# Designing a minibinder against HrpV

The target was HrpV, the negative regulator of hrp expression from Pseudomonas.

Target sequence: MEAASDVYLKRQMLIDNLVSGGCAHQQLCQGVTFGSCEAGTRKGITLQIASMALQSGQLERVLERRFEQALAFDGCYIYLDKQGSLIIWHALPTERQSLDNILSRMLSLANLQALDLLVTR

Starting binder: QEKLELKEIIKIFLGGGSYVIALSKDDSRRIELFNVETGEIEVVPASKEEQAKVLKKLIAAIKKLRQ

Co-folded model of the target and the binder:
């Protein structure tokens, strides 16, 4: 109860930082982090999964999901950084209220729905 | 226009470089290569069959790298 409320507050703080252009960072678990990253002049949201946190077959499944459900994950770009981390990048949306949905879609694409505590039962 | 070679797409993705594959938009007849350093998106015409081949080769290359 307090843990779920605490996670909700951390997510709202992440969103506030993303919107304000500040340093946005939220560790969801070891090796899994939401953050911000500019691509050129375009501000964006990242979901970073460190190489050591990648589960067997996770990268392959992420690539397959992006291909199979291209419309559902439109706007998400997948790459590996130089350290071998899996990065999902999405441009910062114009509407603040879209951020929660985008964050949830990034987690869904990465097969990390269990970390999405805003998806209540 | 010329099609990007499959080996170049895989090399970009696996090299830790600035380009990514995004099979996006309502029209799924293209691959988008996103340069994360510049923010530019290059669009490569690719049928669904070509995209599936790129995906399979990319997955195979990833499995080989992780040995």
């Amino acid at each position: 109860m307090e843990a779920a409320s605490d996670v909700y507050l951390k997510r709202q703080m992440l969103i506030d930082n993303l919107v304000s252009g500040g340093c946005a960072h939220q560790q969801l678990c070891q090796g899994v982090t939401f953050g911000s990253c500019e691509a050129g002049t375009r501000k964006g949201i990242t979901l970073q999964i460190a190489s050591m946190a990648l589960q067997s077959g996770q990268l392959e499944r992420v690539l397959e999901r992006r291909f199979e459900q291209a419309l559902a994950f439109d706007g998400c770009y997948i790459y590996l950084d130089k350290q071998g981390s899996l990065i999902i990048w999405h441009a910062l949306p114009t509407e603040r209220q879209s951020l929660d949905n985008i964050l949830s879609r990034m987690l869904s694409l990465a097969n990390l729905q269990a970390l999405d505590l805003l998806v209540t039962r | 226009q010329e099609k990007l070679e499959l080996k170049e797409i895989i090399k970009i993705f696996l090299g830790g470089g600035s380009y990514v594959i995004a099979l996006s938009k309502d029209d799924s007849r293209r691959i988008e290569l996103f340069n994360v350093e510049t923010g530019e998106i290059e669009v490569v015409p690719a049928s669904k069959e070509e995209q599936a081949k790129v995906l399979k080769k990319l997955i195979a290359a990833i499995k080989k790298l992780r040995q």

The structures and binding changes described here were all predicted by computation, not measured.

## Step 1: V20A and L23I

Binder Val20, in the first strand, lay against the target's Tyr77, Ile78 and Tyr79. Leu23, in the following loop, touched target Phe67 and hydrogen-bonded through its backbone to target Arg66. The predicted effect of V20A with L23I was strongly favorable, and the pair entered the baseline.

Both new residues kept the packing, though the bond from position 23 disappeared. Binder Phe13 reached target Leu59, Ile21 reached target Leu63, and Gly17 formed a backbone hydrogen bond with target Leu80. The smaller alanine may have let the strand settle closer, but neither mutation was tested alone.

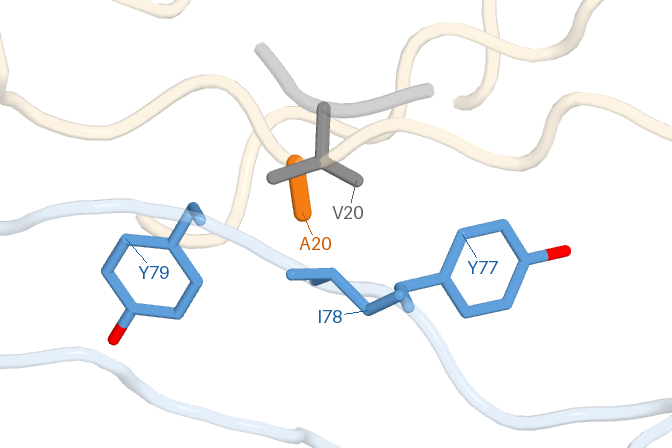
V20A beside target Tyr77, Ile78 and Tyr79, with the old side chain gray, the new one orange and target residues blue. Each close-up shows one of several predicted models, with close polar atoms joined by dashes; the description keeps to bonds found in a majority of the models.

## Step 2: R66K

The binder's Arg66, in its second helix, formed a salt bridge with target Glu60. The outcome of R66K was no real change in predicted binding, so the baseline stood. Lysine made the same bridge, suggesting that either positive side chain could serve.

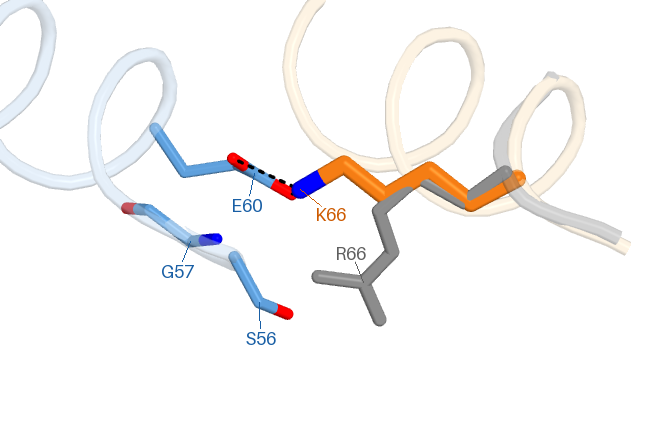
R66K with target Ser56, Gly57 and Glu60.

## Step 3: Q51E and L58I

In the binder's second helix, Gln51 grazed target Phe67 and Leu58 rested on target Leu63. The Q51E/L58I variant was predicted to bind worse and was dropped.

Glu51 still grazed Phe67, but Ile58 scarcely reached Leu63, and binder Ala52 left Phe67. Poorer packing by the β-branched isoleucine or the added negative charge could have been responsible.

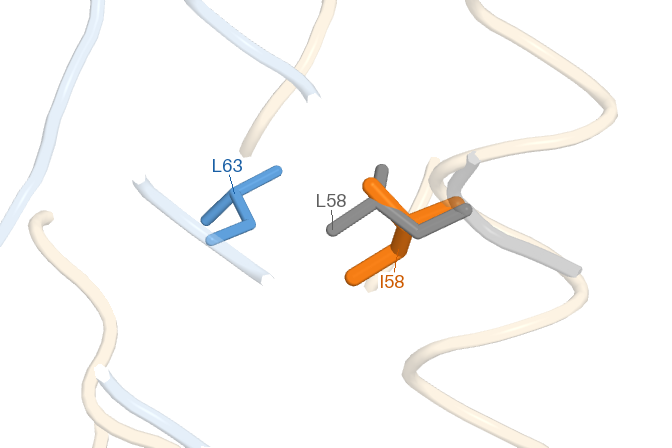
L58I beside target Leu63.

## Step 4: A22N

Binder Ala22, in the first strand, sat against target Tyr77. A22N weakened predicted binding and was rejected.

Asparagine kept that contact and hydrogen-bonded to target Arg66, but binder Ser24 lost its own bond to that arginine and Ile21 left target Leu63. The larger, polar side chain probably disturbed its neighbors, trading one hydrogen bond for another.

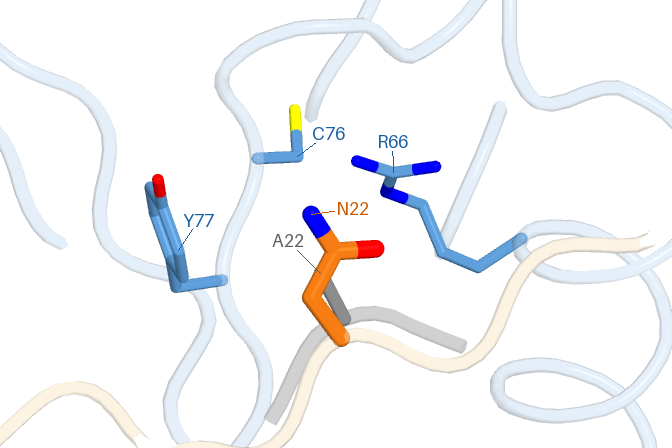
A22N with target Arg66, Cys76 and Tyr77.

## Step 5: L55E

Binder Leu55, in the second helix, packed against target Leu63 and Phe67. The L55E change seemed to hurt predicted binding badly and was discarded.

Glutamate touched Phe67 but not Leu63, and lay near the like-charged target Glu68. Binder Ile21, Ser24 and Lys25 also lost contacts. Placing a charge on this hydrophobic patch was the likely problem, perhaps compounded by repulsion.

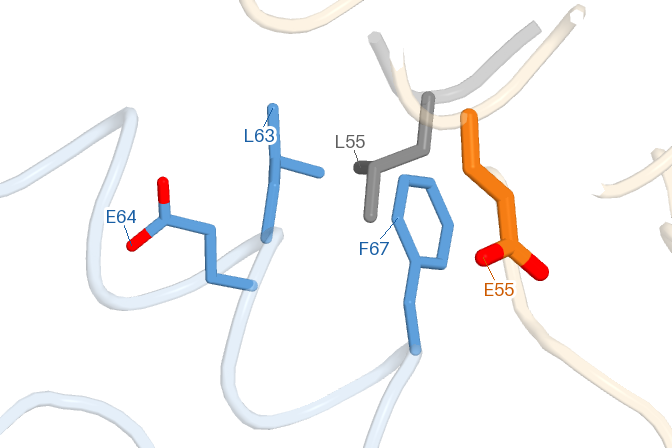
L55E with target Leu63, Glu64 and Phe67.

## Step 6: S24Q

Binder Ser24, in the loop after the first strand, hydrogen-bonded to target Arg66. S24Q can be thought of as a neutral mutation for predicted binding, and the baseline kept serine.

Glutamine preserved the bond and reached target Ala70, while binder Ile21 and Lys25 lost packing on target Leu63 and Glu68, respectively. The site apparently had room for a longer polar residue.

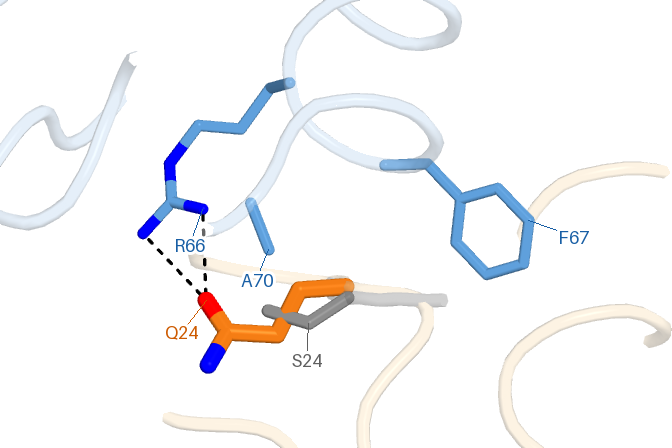
S24Q with target Arg66, Phe67 and Ala70.

## Step 7: E32I

Binder Glu32, in the second strand, hydrogen-bonded to target Tyr77. The predicted effect of E32I was neutral, and it was not retained. Isoleucine packed against the tyrosine instead. With both a hydroxyl and an aromatic ring, tyrosine could plausibly accommodate either partner.

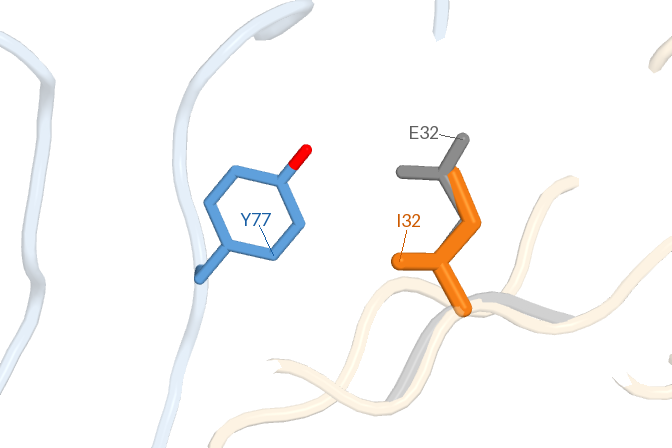
E32I beside target Tyr77.

## Step 8: I41R and I62E

Binder Ile41, in the third strand, brushed target Arg42 and Tyr77, while Ile62, in the second helix, lay on target Leu59 and Glu60. The outcome of I41R with I62E was a large loss of predicted binding, and both were discarded.

Arg41 sat near the positive Arg42, and Glu62 kept only Leu59. Binder Ile21 and Leu58 left target Leu63, and the Gly17 backbone bond broke. New links from binder Gly16 to target Lys82 and binder Lys63 to target Glu60 did not compensate. Repulsion, a charge against leucine, or both may explain the loss.

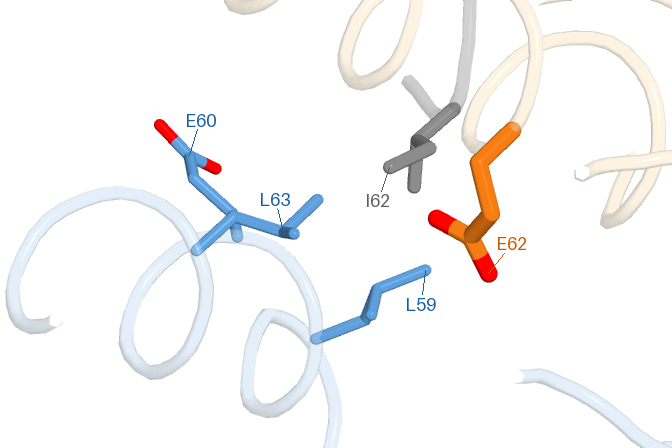
I62E with target Leu59, Glu60 and Leu63.

## Step 9: G17H and V36L

These mutations fell in binder loops, where Gly17 made its backbone bond with target Leu80 and Val36 touched target Tyr79. The G17H/V36L variant brought no predicted gain or loss, leaving the baseline unchanged.

His17 only skimmed Leu80, while Leu36 stayed on Tyr79. Binder Leu55 gained target Glu64, and Ile23 lost target Phe67. The Gly17 bond seemed dispensable, unless other changes masked its loss.

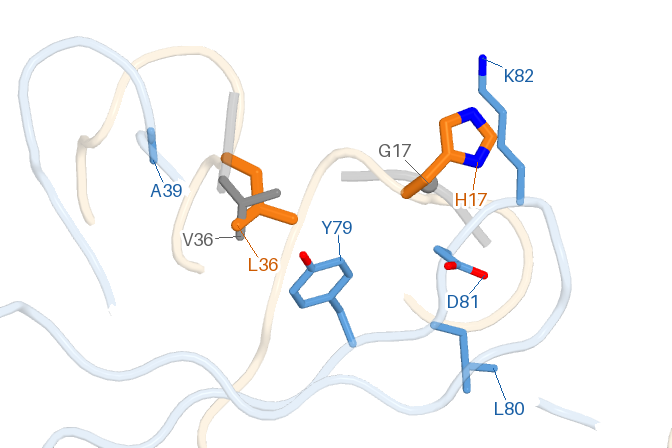
V36L and G17H with target Ala39, Tyr79, Leu80, Asp81 and Lys82.

## Step 10: I21L

Binder Ile21, in the first strand, packed on target Leu63 and shared a backbone hydrogen bond with target Ile78. I21L had no appreciable effect on predicted binding and was not adopted. Leucine lost the packing but kept the bond, suggesting that the strand pairing mattered more.

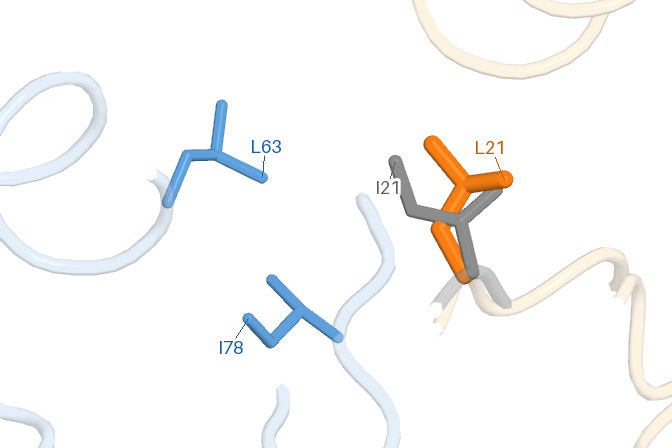
I21L with target Leu63 and Ile78.

## Step 11: A20F and I21F

Binder Ala20 lay against the target strand from Tyr77 to Tyr79, and Ile21 contacted target Leu63 and Ile78. Together, A20F and I21F seemed to do severe harm to predicted binding and were rejected.

Both residues lost those partners: Phe20 rested on target Arg66, which Phe21 only grazed. Binder Phe13, Gly17 and Ser24 lost contacts, while Gln51 and Leu55 gained some on the target helix. One or both rings were probably too bulky for the strand pairing, forcing the binder to shift.

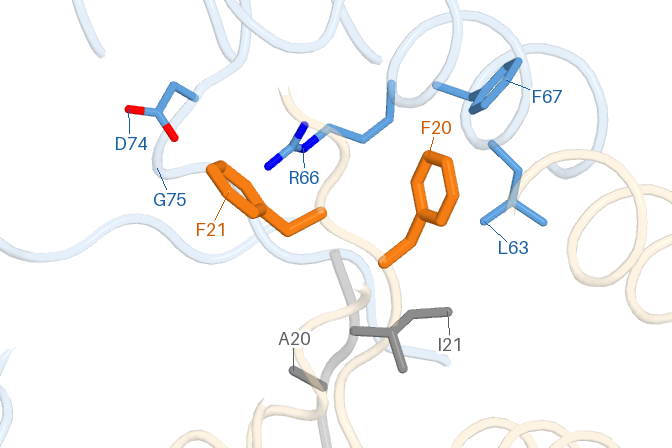
A20F and I21F with target Leu63, Arg66, Phe67, Asp74 and Gly75, the earlier binder overlaid on the new pose.

## Step 12: Q51K

Binder Gln51, in the second helix, had only a glancing contact with target Phe67. Q51K can be regarded as an upgrade to predicted binding, and it joined the baseline.

Lysine likewise just grazed Phe67, and binder Ala52 lost its contact there, so the contacts did not explain the gain. A positive charge may have suited the target helix bearing Glu64 and Glu68, although no salt bridge appeared.

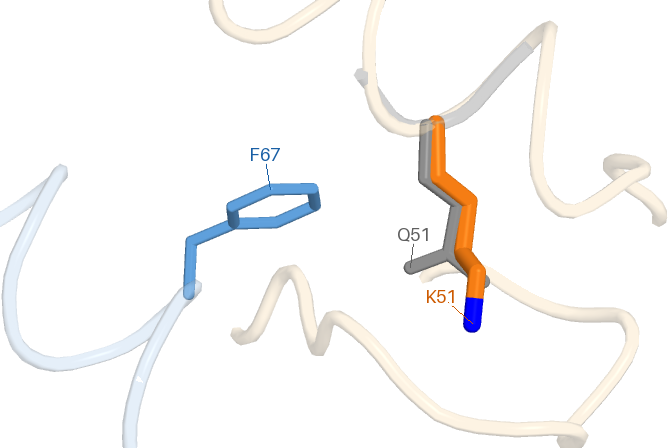
Q51K beside target Phe67.

## Step 13: V36I and A60E

Binder Val36 touched target Tyr79 from its loop, while Ala60, in the second helix, had no lasting target contact. The predicted effect of V36I with A60E was neutral, and neither was kept.

Ile36 additionally reached target Trp89, and the new glutamate remained unengaged. As in step 9, position 36 appeared to accept a larger aliphatic residue without benefit.

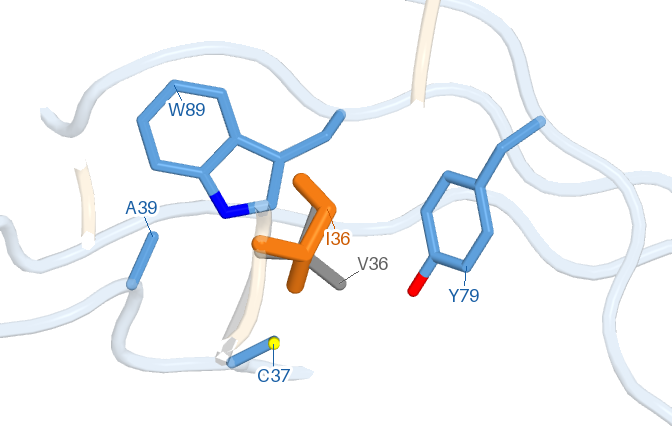
V36I with target Cys37, Ala39, Tyr79 and Trp89.

## Step 14: I21L

This mutation returned on the baseline carrying Lys51, where binder Ile21 still contacted target Leu63 and Ile78. The outcome of I21L was again no real change in predicted binding, and isoleucine stayed.

Leucine kept the backbone bond but not the Leu63 contact. Binder Ala20 lost target Ile78, and binder Arg66 bridged to target Glu60. Preserved strand pairing again offered the likeliest explanation.

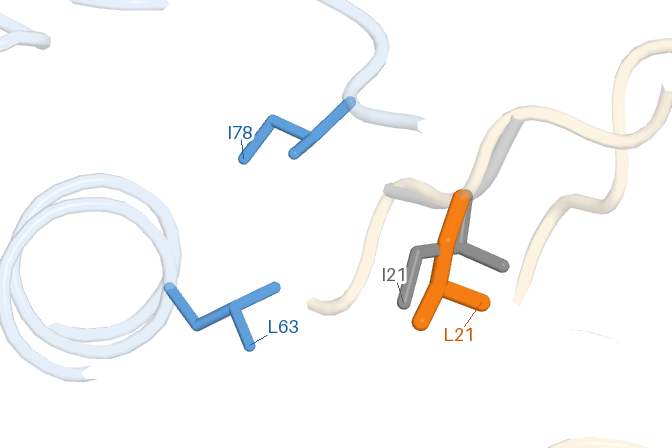
I21L beside target Leu63 and Ile78.

## Step 15: F34H and L55K

Binder Phe34, in the second strand, nestled among target Ala39, Arg42, Tyr77 and Trp89, while Leu55 covered target Leu63 and Phe67. The F34H/L55K variant was predicted to bind far worse and was dropped.

His34 kept only the aromatic partners. Lys55 stayed on Phe67 and formed a salt bridge with target Glu68, but left Leu63. Binder Phe13, Ile21 and Ser24 lost contacts, although Leu58 gained Phe67. Read alongside step 5, this suggested that position 55 needed hydrophobic packing more than either charge, though F34H may have contributed.

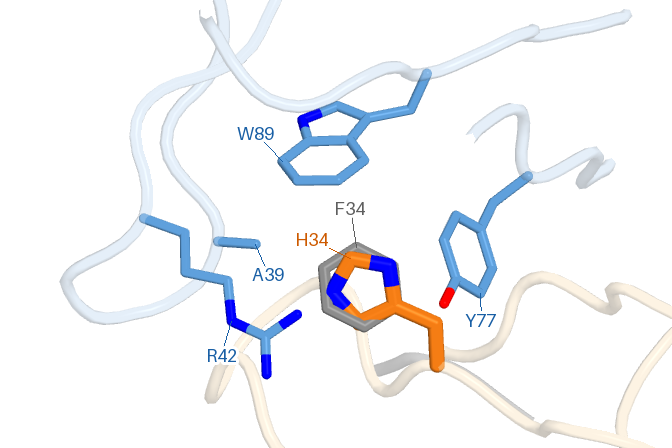
F34H with target Ala39, Arg42, Tyr77 and Trp89.

## Step 16: K25A

Binder Lys25, in a loop, packed on target Phe67 and Glu68, with a backbone hydrogen bond to the former and a salt bridge to the latter. K25A had no notable effect on predicted binding, and lysine remained.

Alanine lost Glu68 but retained both interactions with Phe67. The bridge probably added little, as is common when water competes for surface charges.

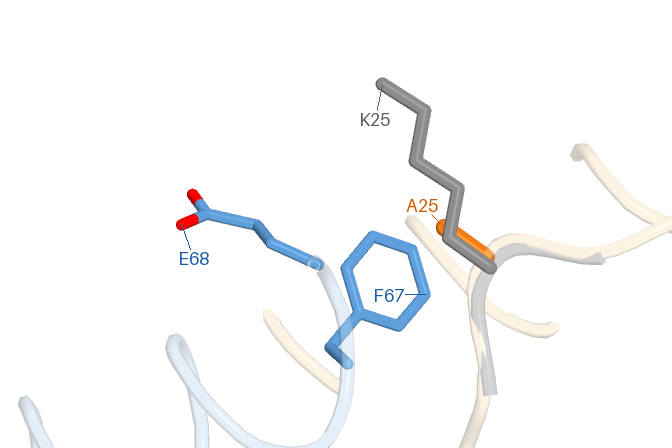
K25A with target Phe67 and Glu68.

## Step 17: I41D

Binder Ile41, in the third strand, lightly touched target Arg42 and Tyr77. The I41D change seemed to do nothing for predicted binding and was not carried forward.

Aspartate formed a salt bridge with Arg42, but binder Ala20, Ile21 and Phe34 lost packing on target Ile78, Leu63 and Ala39, respectively. These changes may have offset one another.

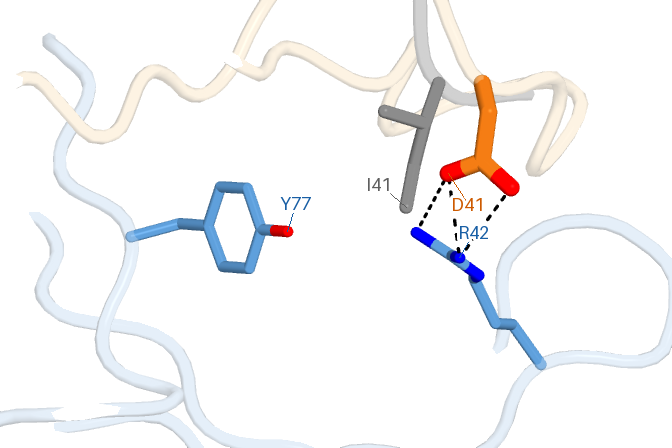
I41D with target Arg42 and Tyr77.

## Step 18: F13M and I21Y

Binder Phe13, in the first helix, lay among target Leu59, Leu63, Ile78, Tyr79 and Leu80, while Ile21 contacted Leu63 and Ile78. F13M with I21Y amounted to a major downgrade in predicted binding, so the baseline stood.

Met13 held no stable contact, and binder Ala20 lost Ile78. Tyr21 kept the backbone bond and packed on both Leu63 and Ile78. This pointed to the missing Phe13 ring as the likelier cause, though the mutations were not separated.

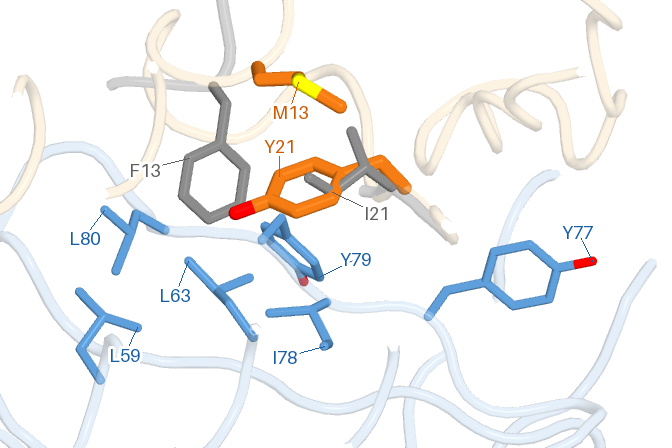
F13M and I21Y with target Leu59, Leu63, Tyr77, Ile78, Tyr79 and Leu80.

## Step 19: A20P and K51L

Binder Ala20 rested on target Tyr77, Ile78 and Tyr79, and Lys51 skimmed target Phe67. The predicted effect of A20P with K51L was strongly unfavorable, and both were rejected.

Leu51 packed on Phe67 and binder Leu55 gained target Glu64, but Pro20 kept only Tyr79. Binder Ile21 lost both Leu63 and its backbone bond to Ile78, and Phe13 left Leu59. Proline, with its constrained backbone, probably distorted the strand, and removing the favorable lysine may have added to the cost.

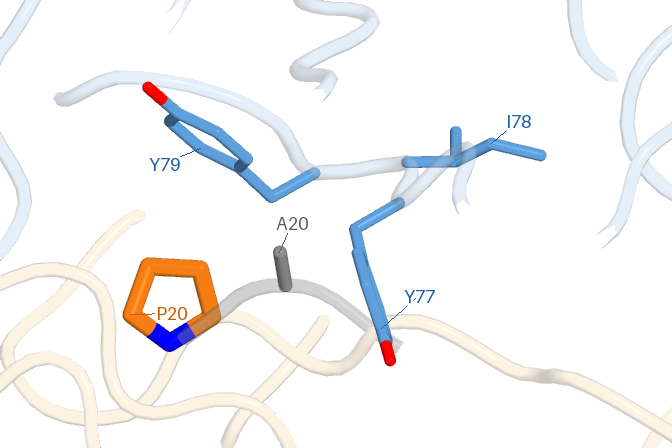
A20P with target Tyr77, Ile78 and Tyr79.

## What HrpV wants from a binder

The best design carried V20A, L23I and Q51K. Its interface was modelled with confidence, and it was predicted to bind far better than the starting design.

Final binder: QEKLELKEIIKIFLGGGSYAIAISKDDSRRIELFNVETGEIEVVPASKEEKAKVLKKLIAAIKKLRQ

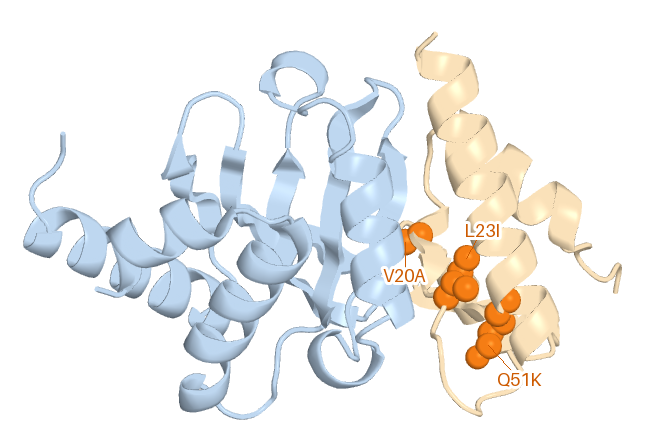
The final complex, with the target pale blue, the binder pale orange and side chains differing from the start shown as orange spheres.

The predictions favored a binder strand lying closely along target Tyr77 to Tyr79, with alanine at positions 20 and 22 and a backbone bond from isoleucine or leucine at 21 to target Ile78. Around it, they favored hydrophobic side chains: binder Phe13 among target Leu59, Leu63 and Leu80, Phe34 against target Tyr77 and Trp89, and Ile23, Leu55, Leu58 and Ile62 along the target helix from Leu59 to Phe67. Much of this evidence came from paired mutations, leaving individual contributions uncertain. Lysine was preferred at binder position 51, while 24, 25, 32, 36 and 66 tolerated the substitutions tried.

The predictions argued against bulk or proline at binder position 20, asparagine at 22 and a charge at 55, and less certainly against glutamate at 62 or arginine at 41. New hydrogen bonds and salt bridges brought no predicted gain when they came at the expense of hydrophobic packing.